Q: The target is FeoA, a ferrous iron transport protein from the Terrabacteria group: MTLDQLPRASSAVVIALDSAGAERLRLMDLGILPGTEVRADLTSPLGDPTAYLVRGSLIVLRRTQARAIHVELAAT

The starting binder is a nanobody: ELQLVESGGGLVQAGGSLTVSCAASGSIASIDLMGWSRQAPGKERELVAEIWDDGEAYYADTVKGRFTISRDNAKNTLYLQMNSLKPEDTAMYYCAALYVMTPSPRPFFYWGQGTQVTVSG

The predicted pose of the binder on its target:
Amino acid sequence: MTLDQLPRASSAVVIALDSAGAERLRLMDLGILPGTEVRADLTSPLGDPTAYLVRGSLIVLRRTQARAIHVELAAT
Amino acid sequence: ELQLVESGGGLVQAGGSLTVSCAASGSIASIDLMGWSRQAPGKERELVAEIWDDGEAYYADTVKGRFTISRDNAKNTLYLQMNSLKPEDTAMYYCAALYVMTPSPRPFFYWGQGTQVTVSG
């Protein structure tokens, strides 16, 4: 699944990044890497963007950015 | 630090129109998302419109077709044109700005004290 499909308050583990160039490098600098746990925190009431908790920081992503991040739901 | 100052609020009769403005202390061209929220007494703050740096705009269903958000990067100003106003549009209106792909202590943050819009009738 992609990160934009992650329900609020759910956690997942990053599998892969499909983004390229500066966007990919920026995501990796923010700690969004394969093996990293992310949690969907708050989505704009208008449906985009969404804040994700990554290593204790809130990172806001536009839906198109989150679609480039492949994840697997975390075990409870 | 970017500062946002809302203006243009006032008293207007139902069915009337009003434009509120948000002046920025610096360039808005680099801001990924700007928006307007409102809060009526005793109610939760409601995001009513947002506009992305590429010009895409989105509206809450309660204002869709009546409100228009726009940004003027040359004047560093965000606008909300409000038409066909109703008494339920009465609220304090707040400008907001957001950067994506940046660590933030708050996912959506608001910059200013707001401008009061009161719709009578």

How does it sit?

A: Every structure and outcome here is a computed prediction, untested by experiment. Numbering runs sequentially along each chain, without an antibody scheme.

In the binder's CDR2, W52 lies against target D48, P49 and R62, while D54 and E56 form salt bridges with that arginine. In CDR3, M101 nestles among target E23, R26, L27 and Q65, and the backbones of M101 and S104 hydrogen-bond to a target strand at V60 and L58, respectively.

Q: How does predicted affinity change with the binder mutation T102F?

A: It falls sharply. T102 in CDR3 only grazes target R26, L30 and the strand, and with phenylalanine the binder cannot be placed reliably. There may be no room for a ring.

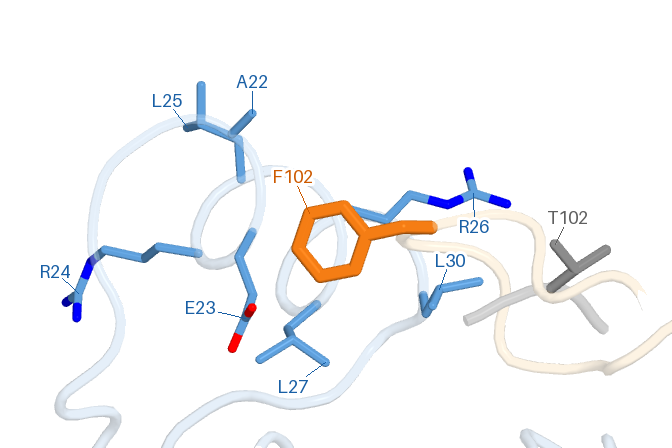
T102F is overlaid on the earlier pose near target R26 and L30, with the old side chain gray, the new orange and target residues blue. Dashes in these pictures mark polar contacts in a single prediction; a bond that most other predictions lack is treated as absent in the text.

Q: Does W52E+E56D+V100K bind less well than the starting design?

A: Yes, far less well in the prediction. The design alters the tryptophan contact, a salt bridge to target R62 and V100's hydrophobic contact with target V60. No dependable pose emerges, and no single mutation can be blamed.

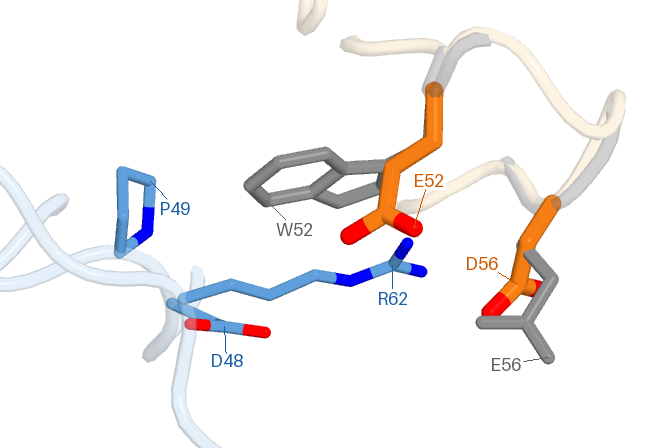
W52E+E56D is overlaid on the earlier pose beside target D48, P49 and R62.

Q: Does W52Y leave binding intact?

A: No, it impairs predicted binding, and the pose becomes uncertain. Tyrosine is still aromatic, but its smaller ring may cover target D48, P49 and R62 less well.

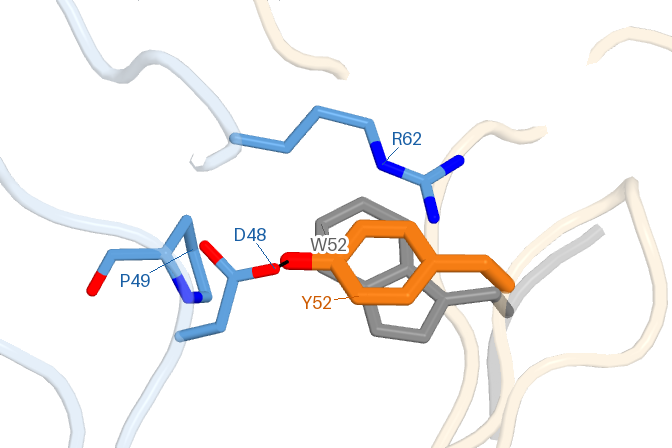
W52Y is shown with target D48, P49 and R62.

Q: Is binding enhanced by Y58H?

A: No, predicted binding is essentially unaltered, so the starting design stays. Either ring at this CDR2 position rests against target L46, although binder P107 loses contact with target L58.

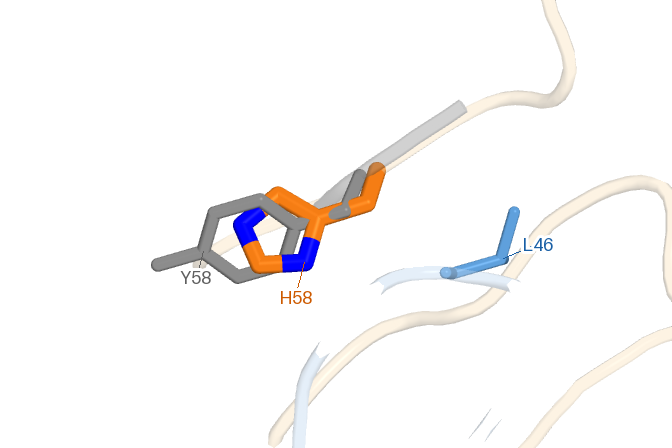
Y58H is shown beside target L46.

Q: Does Y58D bind more tightly than the starting design?

A: Yes, it is predicted to, and it becomes the best design so far. Aspartate meets target L46 as tyrosine does, so a ring seems unnecessary, but the contacts don't explain the gain.

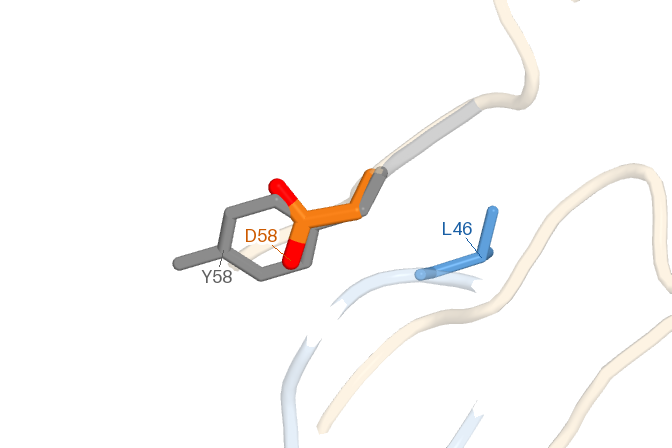
Y58D is shown beside target L46.

Q: With Y58D carried forward, what does A57T do to predicted affinity?

A: It holds steady, and the mutation is not kept. Neither side chain at this CDR2 position makes lasting contact with the target.

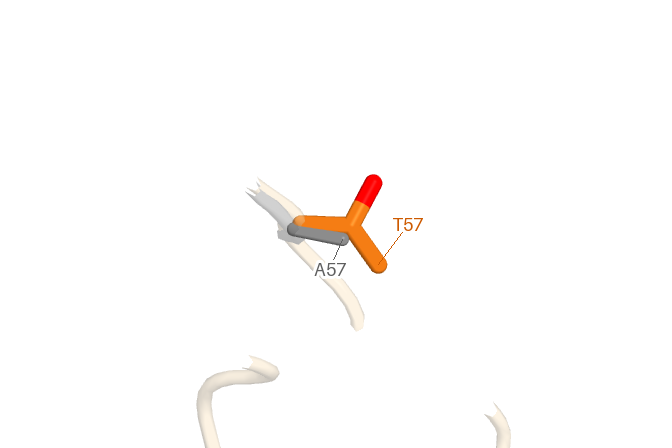
A57T is shown with no target residue close enough to draw.

Q: Does L33W+E56W+F108S bind less well than the best design so far?

A: Yes, predicted binding is far weaker. Binder L33 in CDR1 and F108 in CDR3 both touch target P49 beforehand, and E56 pairs with target R62. Afterwards there is no trustworthy pose. Added bulk, lost charge or the missing phenyl ring could each contribute.

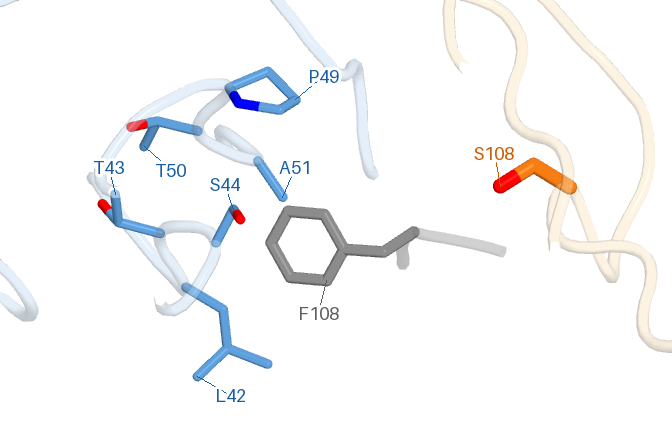
F108S is overlaid on the earlier pose near target L42, S44 and P49.

Q: Does L98Y leave binding intact?

A: No, it weakens modelled binding. Leucine in CDR3 touches target P49 and V60, whereas tyrosine finds no consistent contact. Its rigid ring may fit this hydrophobic patch poorly.

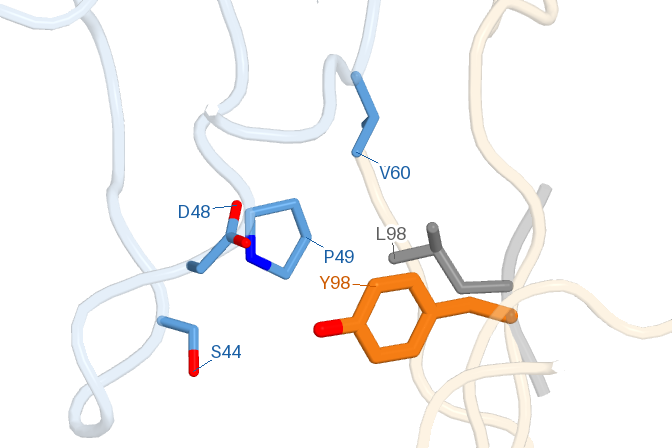
L98Y is shown with target P49 and V60.

Q: Does M101Q enhance binding?

A: No, predicted binding is greatly diminished. Methionine fits among the target's helical residues E23, R26, L27 and Q65, while glutamine leaves the placement unresolved. The two are similar in length, which suggests the pocket prefers a nonpolar side chain.

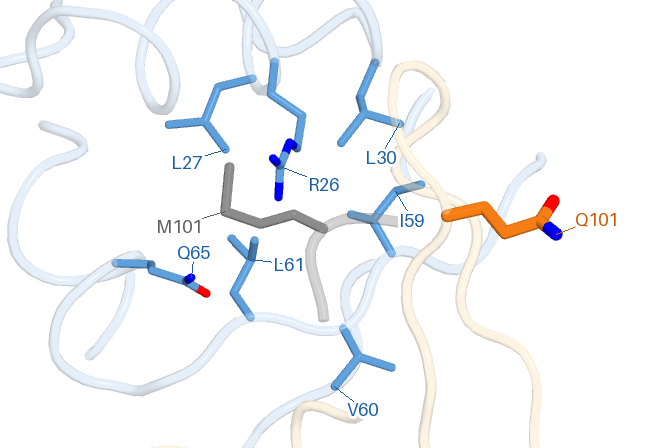
M101Q is overlaid on the earlier pose among target R26, L27 and Q65.

Q: Does L98G+R106S+P107F bind more tightly than the best design so far?

A: Yes, it is predicted to, and all three CDR3 mutations carry forward. G98 gives up leucine's contacts with target P49 and V60, and S106 brushes V60 where arginine has no stable contact. F107 trades proline's contact with target L58 for a broad patch including L42, S44, P49 and V60. This design alone cannot show which mutation helps.

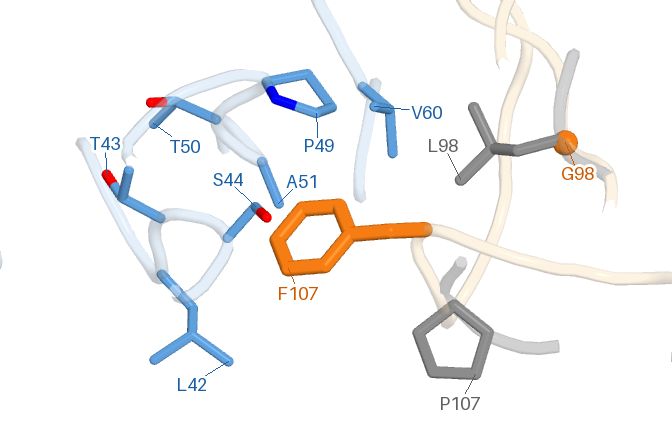
L98G+P107F is shown near target S44, P49 and V60, with the old binder overlaid on the new pose.

Q: How does predicted affinity respond to W52E+Y59L+Y99W?

A: It falls steeply. E52 forms a salt bridge with target R62, but loses tryptophan's contact with P49 and sits near the target's acidic D48, as binder D58 now does. Binder E56 also loses its salt bridge. Positions 59 and 99 remain marginal contacts, so repulsion and lost packing around 52 are plausible causes, though not isolated.

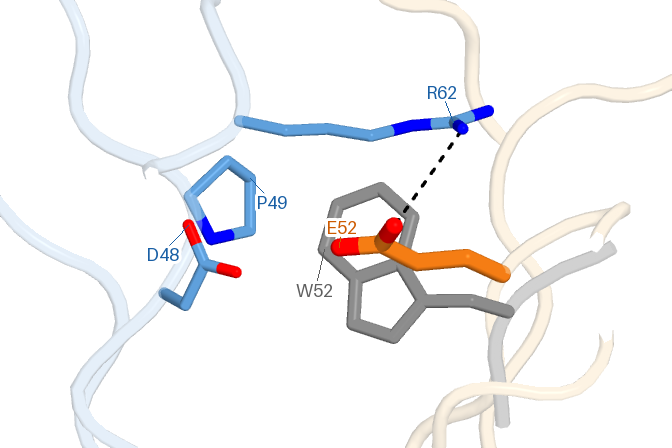
W52E is shown with target D48, P49 and R62.

Q: Does W52Y+E56D+S104R bind less well than the best design so far?

A: Yes, less well, as modelled. Y52 hydrogen-bonds to target D48 but loses P49, while D56 keeps the salt bridge and R104 the backbone bond. Binder D58 also ends up near target D48. The earlier W52Y result makes tyrosine a suspect, without clearing the others.

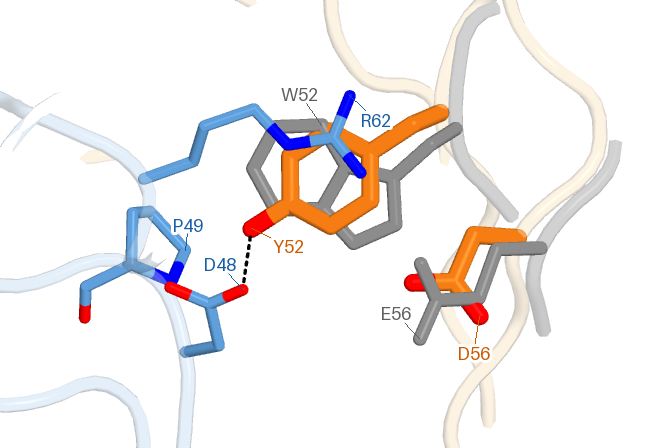
W52Y+E56D is shown with target D48, P49 and R62.

Q: Does M101V leave binding intact?

A: No, it severely impairs predicted binding. Valine touches target I59, abandoning methionine's pocket and its backbone bonds to target R26 and V60. A short, branched side chain probably cannot reach in, so being nonpolar seems insufficient.

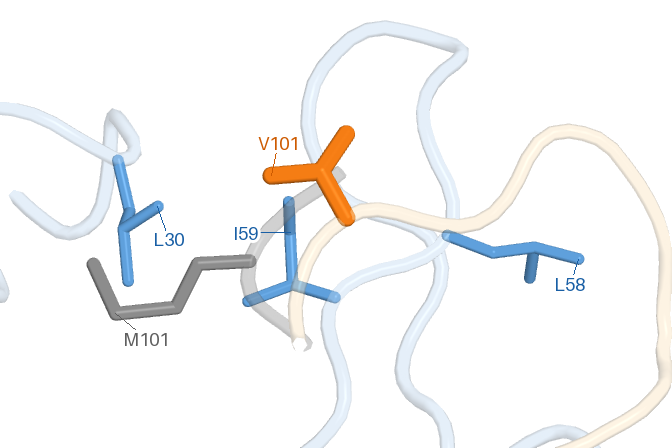
M101V is shown near target L30, L58 and I59, with the old binder overlaid on the new pose.

Q: Is binding enhanced by the reversal S106R?

A: No, it is predicted to be much the same, and serine stays. Both residues only skim target V60, suggesting R106S adds little to the earlier gain.

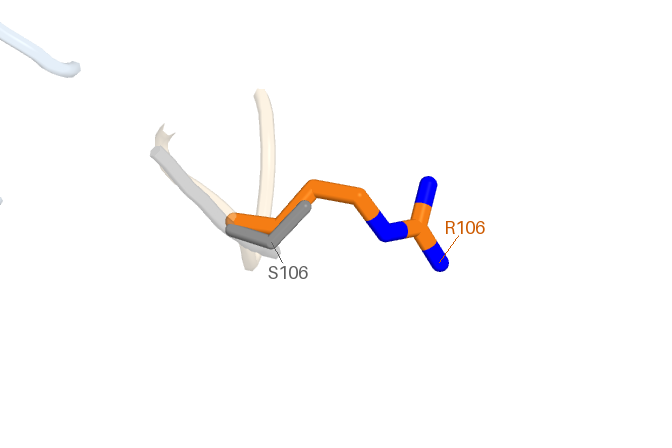
S106R is shown with no target residue close enough to draw.

Q: Does Y59R bind more tightly than the best design so far?

A: No, about as tightly in the prediction, so tyrosine stays. Either CDR2 side chain makes only glancing contact with target L46, which may explain the tolerance.

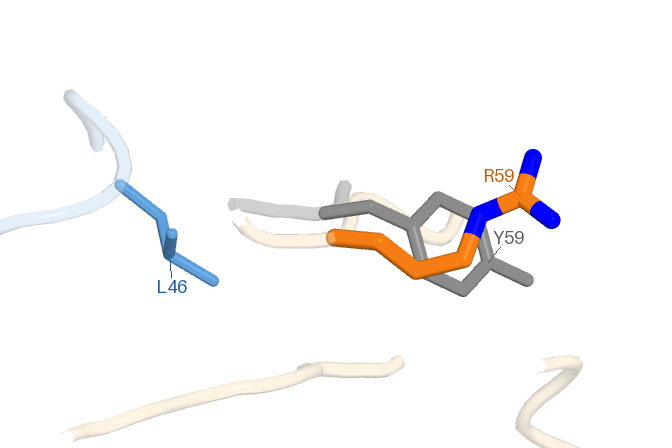
Y59R is shown beside target L46.

Q: What happens to predicted affinity with V100L+P103M+S104Y?

A: It falls. L100 adds contacts with target P49 and R62, and M103 adds target S57, but Y104 lacks serine's backbone bond to target L58. The extra bulk may disturb CDR3's pairing with the strand, though the three effects cannot be separated.

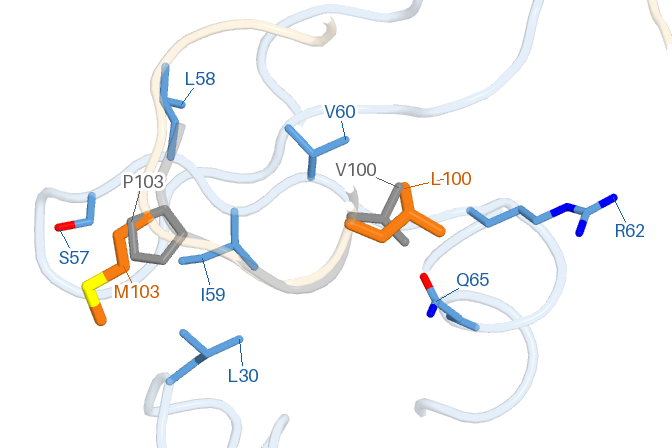
V100L+P103M is shown with target L30, S57, V60 and R62.

Q: Does the reversal F107P bind less well than the best design so far?

A: No, it is predicted to bind better, and it is kept. Of phenylalanine's broad patch, proline retains just target P49 and V60. However, binder V100 now reaches P49, and T102 gains a backbone bond to target V60. Proline may shape the loop for better strand pairing.

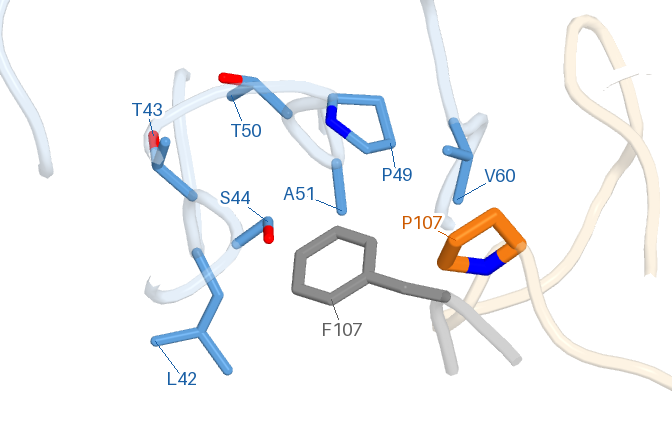
F107P is shown with target L42, S44, P49 and V60.

Q: Does M101W leave binding intact?

A: No, computed binding is far weaker. Tryptophan keeps methionine's pocket contacts and backbone bonds, and even adds a hydrogen bond to target Q65. The contacts don't explain the loss, though crowding is possible.

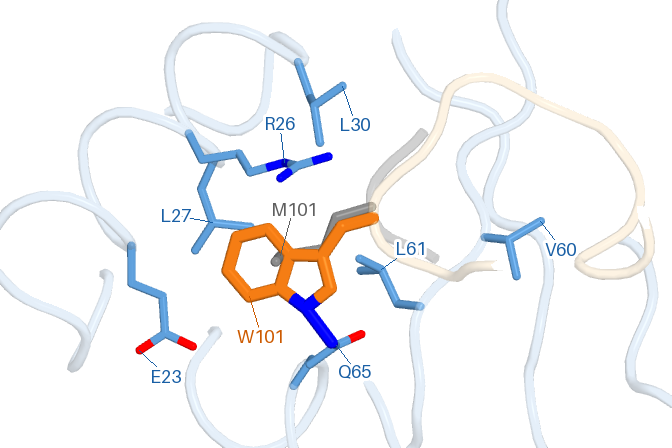
M101W is shown among target E23, R26, L27 and Q65.

Q: Which design is best overall?

A: Y58D+L98G+R106S, which has a confidently modelled interface and is predicted to bind far better than the start. Its sequence is: ELQLVESGGGLVQAGGSLTVSCAASGSIASIDLMGWSRQAPGKERELVAEIWDDGEADYADTVKGRFTISRDNAKNTLYLQMNSLKPEDTAMYYCAAGYVMTPSPSPFFYWGQGTQVTVSG

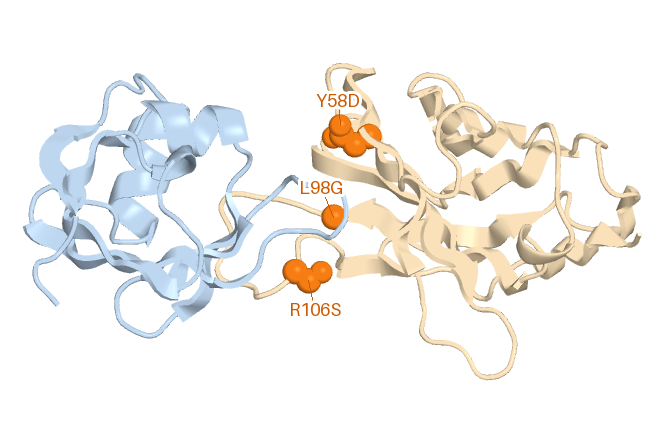
The final complex shows the target in pale blue and the binder in pale orange, with side chains that differ from the start as orange spheres.

Q: What does this target want from a binder?

A: The predictions favor a flexible, nonpolar methionine at binder position 101, among target E23, R26, L27 and Q65. They favor backbone pairing from binder 101, 102 and 104 to target V60 and L58, with a small threonine at 102, and with V100 and P107 covering target P49 and V60. In CDR2, they favor tryptophan at 52 and aspartate at 58, with acidic D53, D54 and E56 around target R62. The two reversals point to glycine at binder 98 as helpful, although L98G is never tried alone.

They disfavor glutamine, valine or tryptophan at 101, phenylalanine at 102, tyrosine at 52 or 98, and probably an acid at 52, next to target D48. Binder positions 57, 59 and 106 tolerate the single mutations tried. As position 107 shows, touching more of the target need not improve predicted binding.